# A minibinder against a PX domain-containing protein

The binder covered a surface of mixed character on a PX domain-containing protein from Euteleostomi. Loops there presented a tryptophan and a cluster of phenylalanines, while nearby helices and strands added further nonpolar side chains. Lysines, arginines and serines lay among them.

Target sequence: LQEFITVRVQDPRLQNEGSWSSYVDFKIFLHTNSKAFTAKTSCVRRRYSEFVWLKKKLQKNVGLVQVPELPPKSFFSSFNSEDFLEKRRKGLQSFLDRVLNMTVCLSDSQLHLFLQTQLPIGHIQDCVQGLTPYTVTDAILTYASSNRGWAQEEGGGLQDPGSVPPPYESVGR

Starting binder, 73 residues: MTEQERQEERSLKKVVRFYRREAKAGTSMSEIFRQIEEMLKSGELKIDLEGEGGDQLTVVLIPLSAEYQAAQQ

Predicted starting complex, target first:
Amino acid sequence: LQEFITVRVQDPRLQNEGSWSSYVDFKIFLHTNSKAFTAKTSCVRRRYSEFVWLKKKLQKNVGLVQVPELPPKSFFSSFNSEDFLEKRRKGLQSFLDRVLNMTVCLSDSQLHLFLQTQLPIGHIQDCVQGLTPYTVTDAILTYASSNRGWAQEEGGGLQDPGSVPPPYESVGR
Amino acid sequence: MTEQERQEERSLKKVVRFYRREAKAGTSMSEIFRQIEEMLKSGELKIDLEGEGGDQLTVVLIPLSAEYQAAQQ
């Protein structure tokens, strides 16, 4: 059968409502039979600033090849909030579709951790630099095991401030 | 909180106050946004649009714009 990578950016949500640390994030659903990916299915939530981080990291690794554009960082040209979020969602979807069609990007471990774990970007950086007790593959497999049924898709509950990935039980550490 | 986070919080509060004052005065939404953009360019508002501050600015502006549009109906 033909190899495929399907990515969908959907479901913008307001997180940390009522706080000056509030943000909107987007659900990224990935489904693939490609052997380039550690997990066949993943669902994570990422905010716009994390996409900005990813683009910068990918651009560093690909050199002279141009990484696809992100949607605009502001909405000052749009006066409809629903339209702005939908335009942003579409732009983020297009960005990932194009990145996933670039072989040089598919070899970047930072892309895989971004798409297949809920690690904060600082932890992604530590992991790829070998500064964590777990490997890239370990992180992805552990996250996939914890979210096998997608029943724990709720990220960012109000009980722990800051960036908190979904519950993750690792007896090894 | 870092000094940058404190500056962004102050700037976000300024945006909310400015928006509501101008909306009450009848300033068009496009003119309100233009003035906010000018304050970002001049440094009067210190918000990193590519970072967490930009995410937070999105959160504050979306409901204010919806509120303004609903009042136009």

All structures and binding outcomes described here were predicted by a model, and none was measured.

At the start, binder helix 1 lay against target W20, and helix 2 against target F75, F76 and F79. The following loop reached target V52, K56 and K73, and helix 3 ran across the site, meeting target residues that included Y23, R47, S49 and F84. Each mutant was made from, and compared with, the best binder so far, called the parent.

## The binder loop and the start of helix 3

With E50D, computed binding went up sharply, and this mutant became the parent. The glutamate had touched target V52 and K73 and formed a salt bridge with target K56. The aspartate kept those contacts and also paired with the charge of K73. Being one methylene shorter, it may have held its carboxylate better between the lysines in this design.

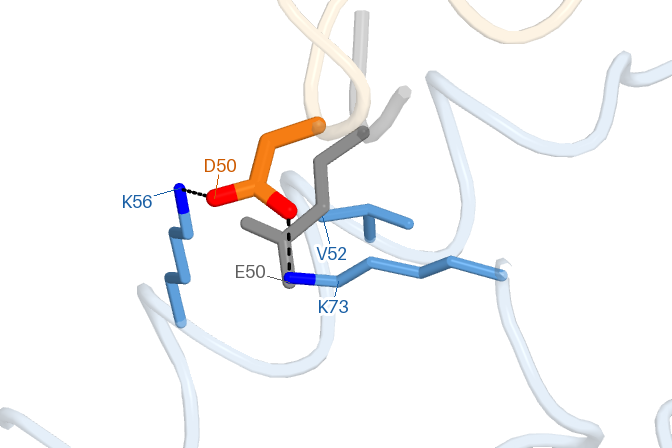
E50D beside target V52, K56 and K73, with the old side chain in gray, the new one in orange and target residues in blue. The close-ups each come from a single predicted structure, whose polar contacts are dashed; the text counts only contacts that most of the models share.

K13G+L57E sent computed binding far down. In the parent, binder K13 had rested on target W20 and binder L57 on target F75, but the mutant could not be placed reliably. Glycine removes a side chain and tends to loosen a helix, while glutamate would put a charge against an aromatic ring. Either could have been responsible.

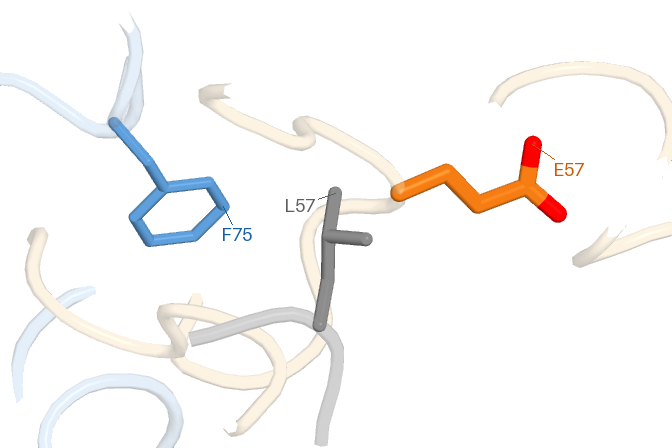
L57E near target F75, with the mutant overlaid on the parent's pose.

Q56S, made alone, brought computed binding steeply down. The glutamine had hydrogen-bonded to the backbone of target W20. The serine mutant had no dependable pose, so there were no new contacts to explain the loss in this parent.

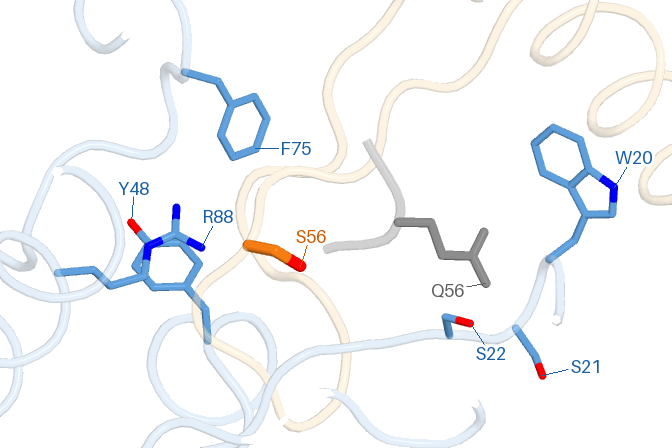
Q56S overlaid on the parent's pose, among target residues including W20, S21 and S22.

## Helices 2 and 3 against the aromatic loops

Computed binding went up with E37F+T58D+I62M, and all three changes were carried forward. Binder F37 met target F76 as the glutamate had, now ring against ring. Binder D58 kept the threonine's contact with target F84, reached target S74 and formed a salt bridge with target R88. Binder M62 touched target L85 as well as S81 and F84. Each was a plausible chemical match, but their contributions were not separated.

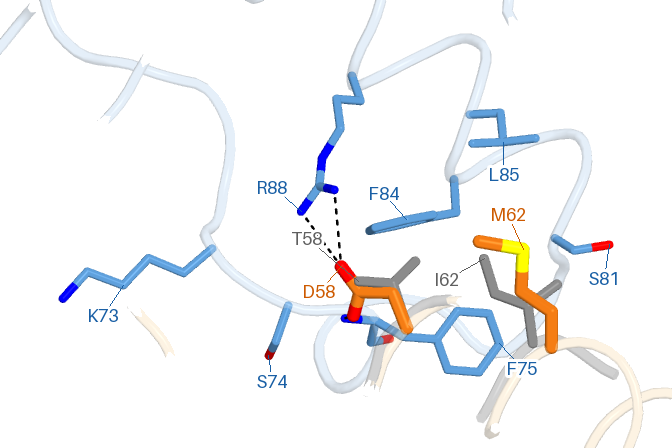
I62M and T58D with target residues including S74, S81, F84, L85 and R88.

L61R drove computed binding far down. The leucine had lain against target F75, whereas the arginine hydrogen-bonded to the backbone of target S74 and S77. Binder F33 also lost target F76, and binder V60 lost target W20. The new polar bonds apparently did not make up for the lost nonpolar contact.

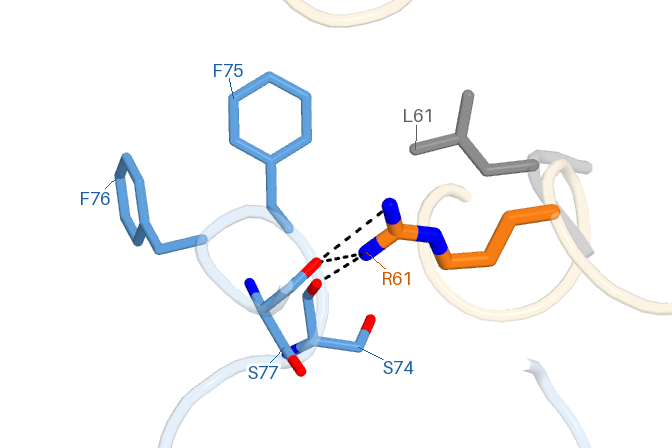
L61R beside target S74, F75, F76 and S77.

For F33H+Q56S, computed binding went up, making this mutant the parent. Binder F33 had contacted target F75 and F76, while the histidine only grazed F75. Binder Q56, which in this parent simply leaned on target W20 and S21, gave way to a serine hydrogen-bonded to the backbone of target W20 and S22. Those bonds may have helped, yet Q56S alone had been very costly earlier. Its effect probably depended on H33 or on the changes adopted in between.

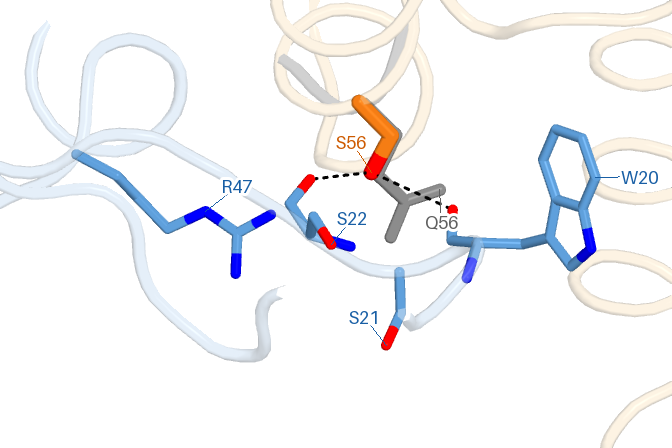
Q56S with target W20, S21, S22 and R47.

## Around target W20, Y23 and R47

L12F+D55Y took computed binding down by a wide margin, leaving no trustworthy pose. Binder L12 had touched target W20. Binder D55 had formed a salt bridge with target R47 and hydrogen bonds with the side chain and backbone of target S49. A bulky, neutral tyrosine would be unlikely to reproduce that arrangement, although L12F may have shared the blame.

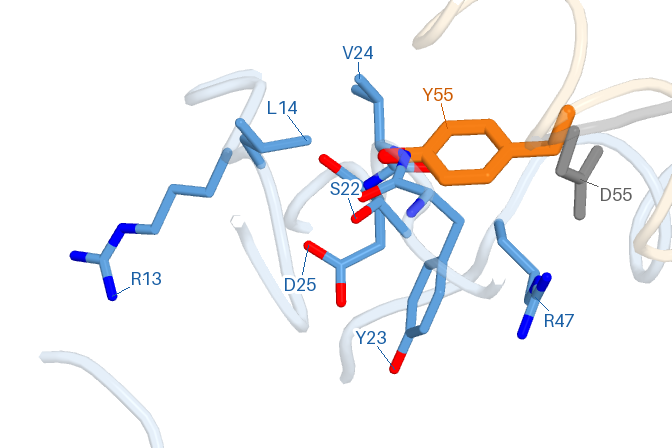
D55Y overlaid on the parent's pose, near target residues including Y23, V24, D25 and R47.

V16A left computed binding about level, and the parent was kept. Alanine still touched target W20, suggesting that the extra bulk of valine mattered little. Elsewhere, binder H33 gained a hydrogen bond to the backbone of target F76, while binder S56 lost its bond to target W20.

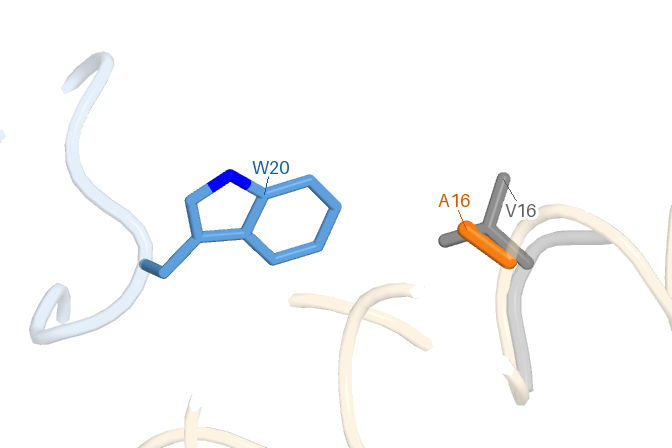
V16A next to target W20.

With K13L+V59I, computed binding went down heavily. Binder L13 stayed on target W20, and binder I59 added target V24 to the valine's contacts with target L14, S22 and Y23. However, binder S56 lost its hydrogen bond to the backbone of target S22. The larger isoleucine may have crowded a snug site, but its effect could not be distinguished from that of K13L.

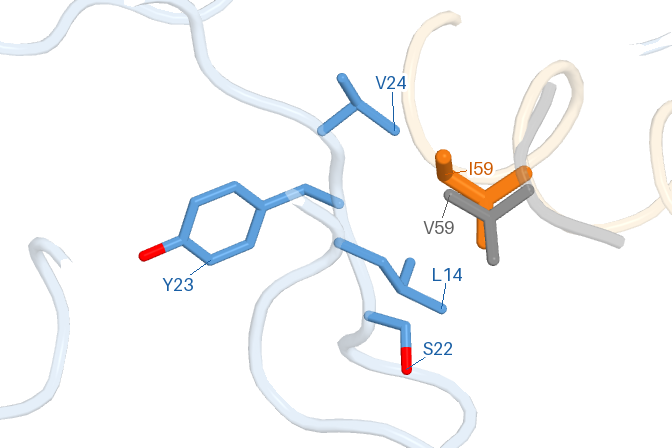
V59I among target L14, S22, Y23 and V24.

## Along helix 3 and its neighbors

L61K produced a large drop in computed binding. The binder shifted on the target, and the lysine lay against target W20 where the leucine had met target F75. Together with the arginine result, this suggested that a long, positively charged side chain was a poor substitute for leucine here.

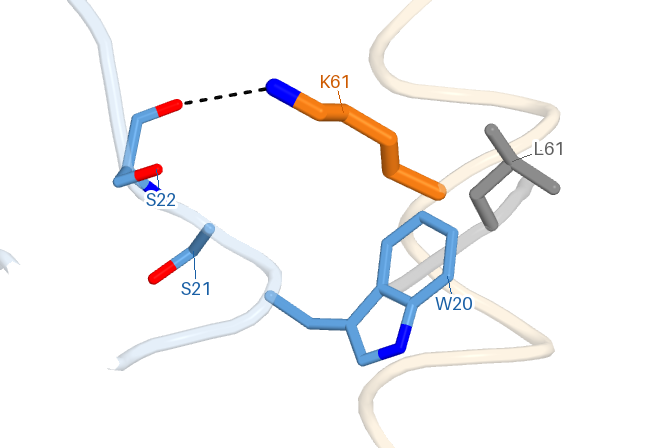
L61K with target W20, S21 and S22, with the parent overlaid on the new pose.

D55N+V59M pushed computed binding far down, and the mutant's placement was uncertain. Asparagine resembles aspartate in size but lacks the charge that had paired binder D55 with target R47. Methionine may also have been too long for the space that binder V59 filled beside target L14, S22 and Y23.

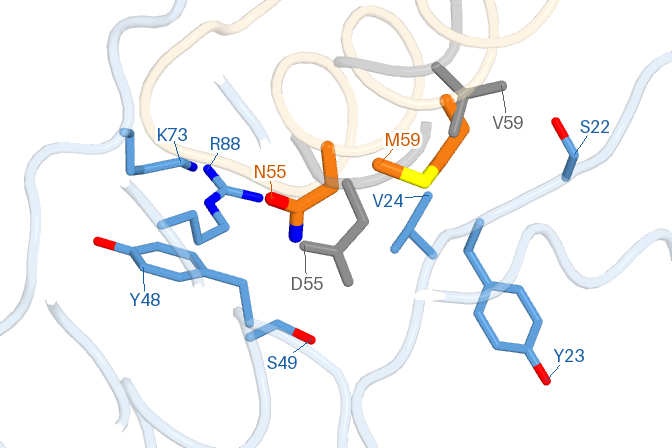
D55N and V59M with target residues including S22, Y23, V24, Y48 and S49.

Under I36M+D50Q+L61V, computed binding fell steeply. Binder M36 reached target F76, where the isoleucine had made no steady contact. Binder Q50 touched target K56 but gave up the aspartate's contact with target V52 and its salt bridge with target K73. Binder V61 met target F76 instead of F75. Losing the charge pair or the F75 contact could have outweighed the additions.

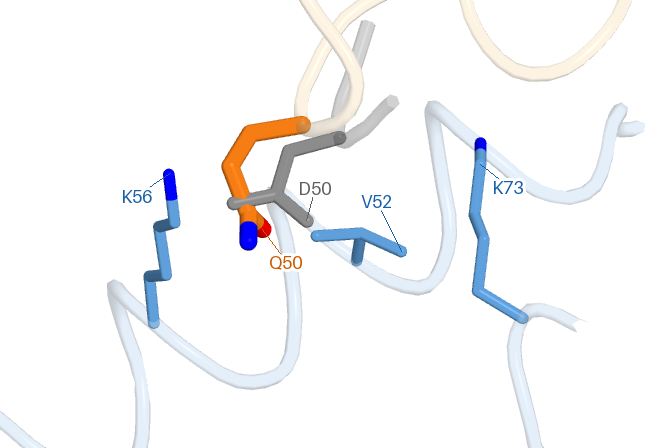
D50Q beside target V52, K56 and K73.

D55N+S56A lowered computed binding greatly, and no reliable complex emerged. The changes removed the charge facing target R47 and the hydroxyl available to the backbone of target W20 and S22. Every mutant that replaced binder D55 had now fared badly, though always with another change alongside.

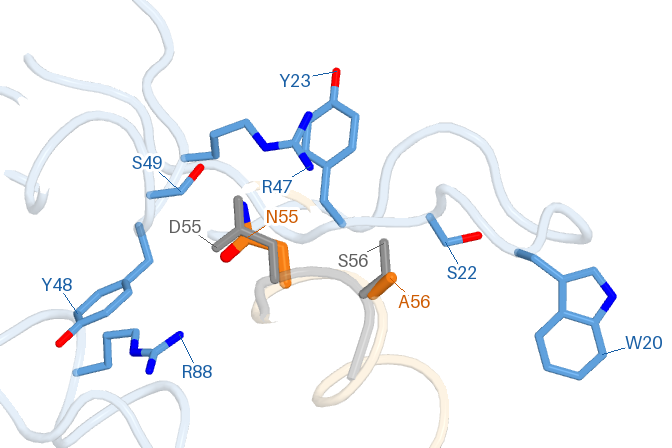
D55N and S56A overlaid on the parent's pose, near target residues including W20, S22, R47 and S49.

## The target's basic residues and phenylalanine cluster

E52P made little difference to computed binding and was not adopted. The glutamate's salt bridge with target R47 was replaced by a hydrogen bond from the binder backbone to the same arginine. Proline is often tolerated at the start of a helix, and binder D55 remained available to balance the charge.

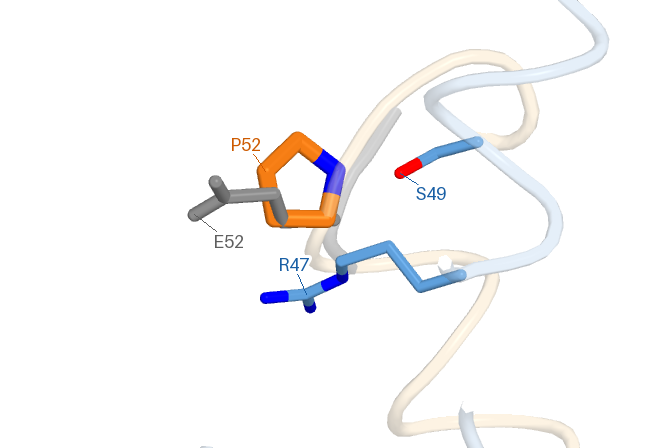
E52P with target R47 and S49.

Computed binding held roughly steady with H33Y, so the parent stayed. Tyrosine made fuller contact with target F75, which the histidine had only brushed. More aromatic contact from this position appeared to bring little benefit.

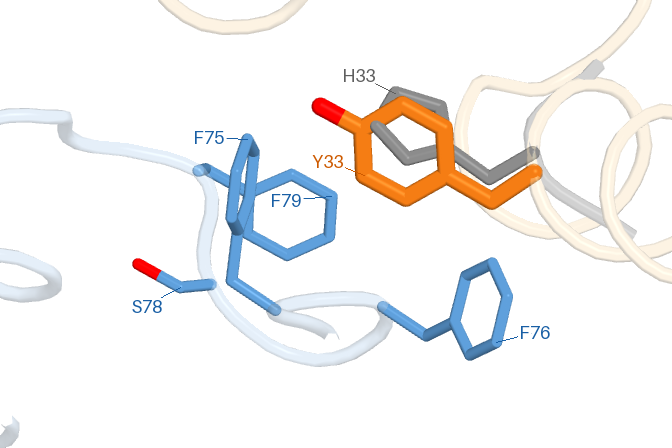
H33Y beside target F75, F76, S78 and F79.

K13Q+D50E+S65A left computed binding essentially unchanged and was not carried forward. Binder Q13 remained against target W20. Binder A65 touched target F75 in place of the serine's hydrogen bond to the backbone of target F79. Binder E50 lost target V52 but formed salt bridges with target K56 and K73. The starting glutamate had lacked the K73 bridge, so that pairing may have mattered more than side-chain length, although the accompanying changes could have masked a cost.

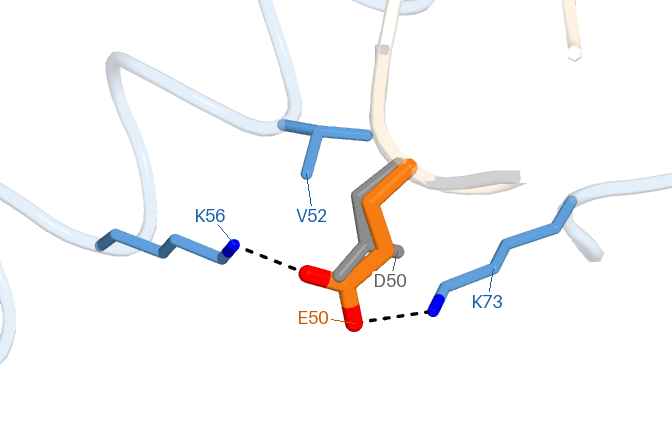
D50E with target V52, K56 and K73.

## The interface as a whole

The best design carried F33H+E37F+E50D+Q56S+T58D+I62M. Its computed binding was far above that of the starting binder, and its interface was predicted with confidence.

Best design: MTEQERQEERSLKKVVRFYRREAKAGTSMSEIHRQIFEMLKSGELKIDLDGEGGDSLDVVLMPLSAEYQAAQQ

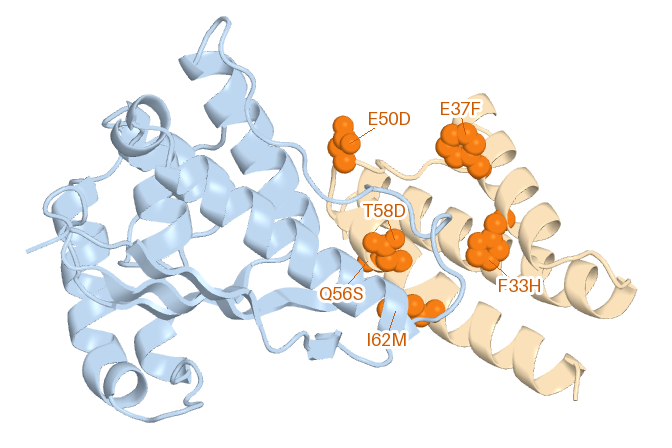
The whole final complex, with the target in pale blue, the binder in pale orange and side chains that differ from the start as orange spheres.

The predictions favored acidic binder residues facing the target's basic ones. The clearest case was position 50, where a single change brought a large gain along with a salt bridge to target K73. Binder D55 against target R47 and S49, and binder D58 against target R88, were supported only by combined changes.

They also favored nonpolar side chains along helix 3: a compact valine at 59 against target L14, S22 and Y23, and leucine at 61 against target F75. Binder M62 near target L85, binder F37 on target F76 and binder S56 at the backbone of target W20 and S22 all arrived in improved mutants, though the serine suited only one of the backgrounds tried. Helix 1 covered target W20, and binder positions 16, 33 and 52 each tolerated a single substitution.

The predictions argued most directly against a positive charge at binder position 61. With less certainty, they disfavored removing the acid at 50 or 55, enlarging 59, and combining glycine at 13 with glutamate at 57. Added contacts did not reliably raise computed binding when existing ones were lost in exchange.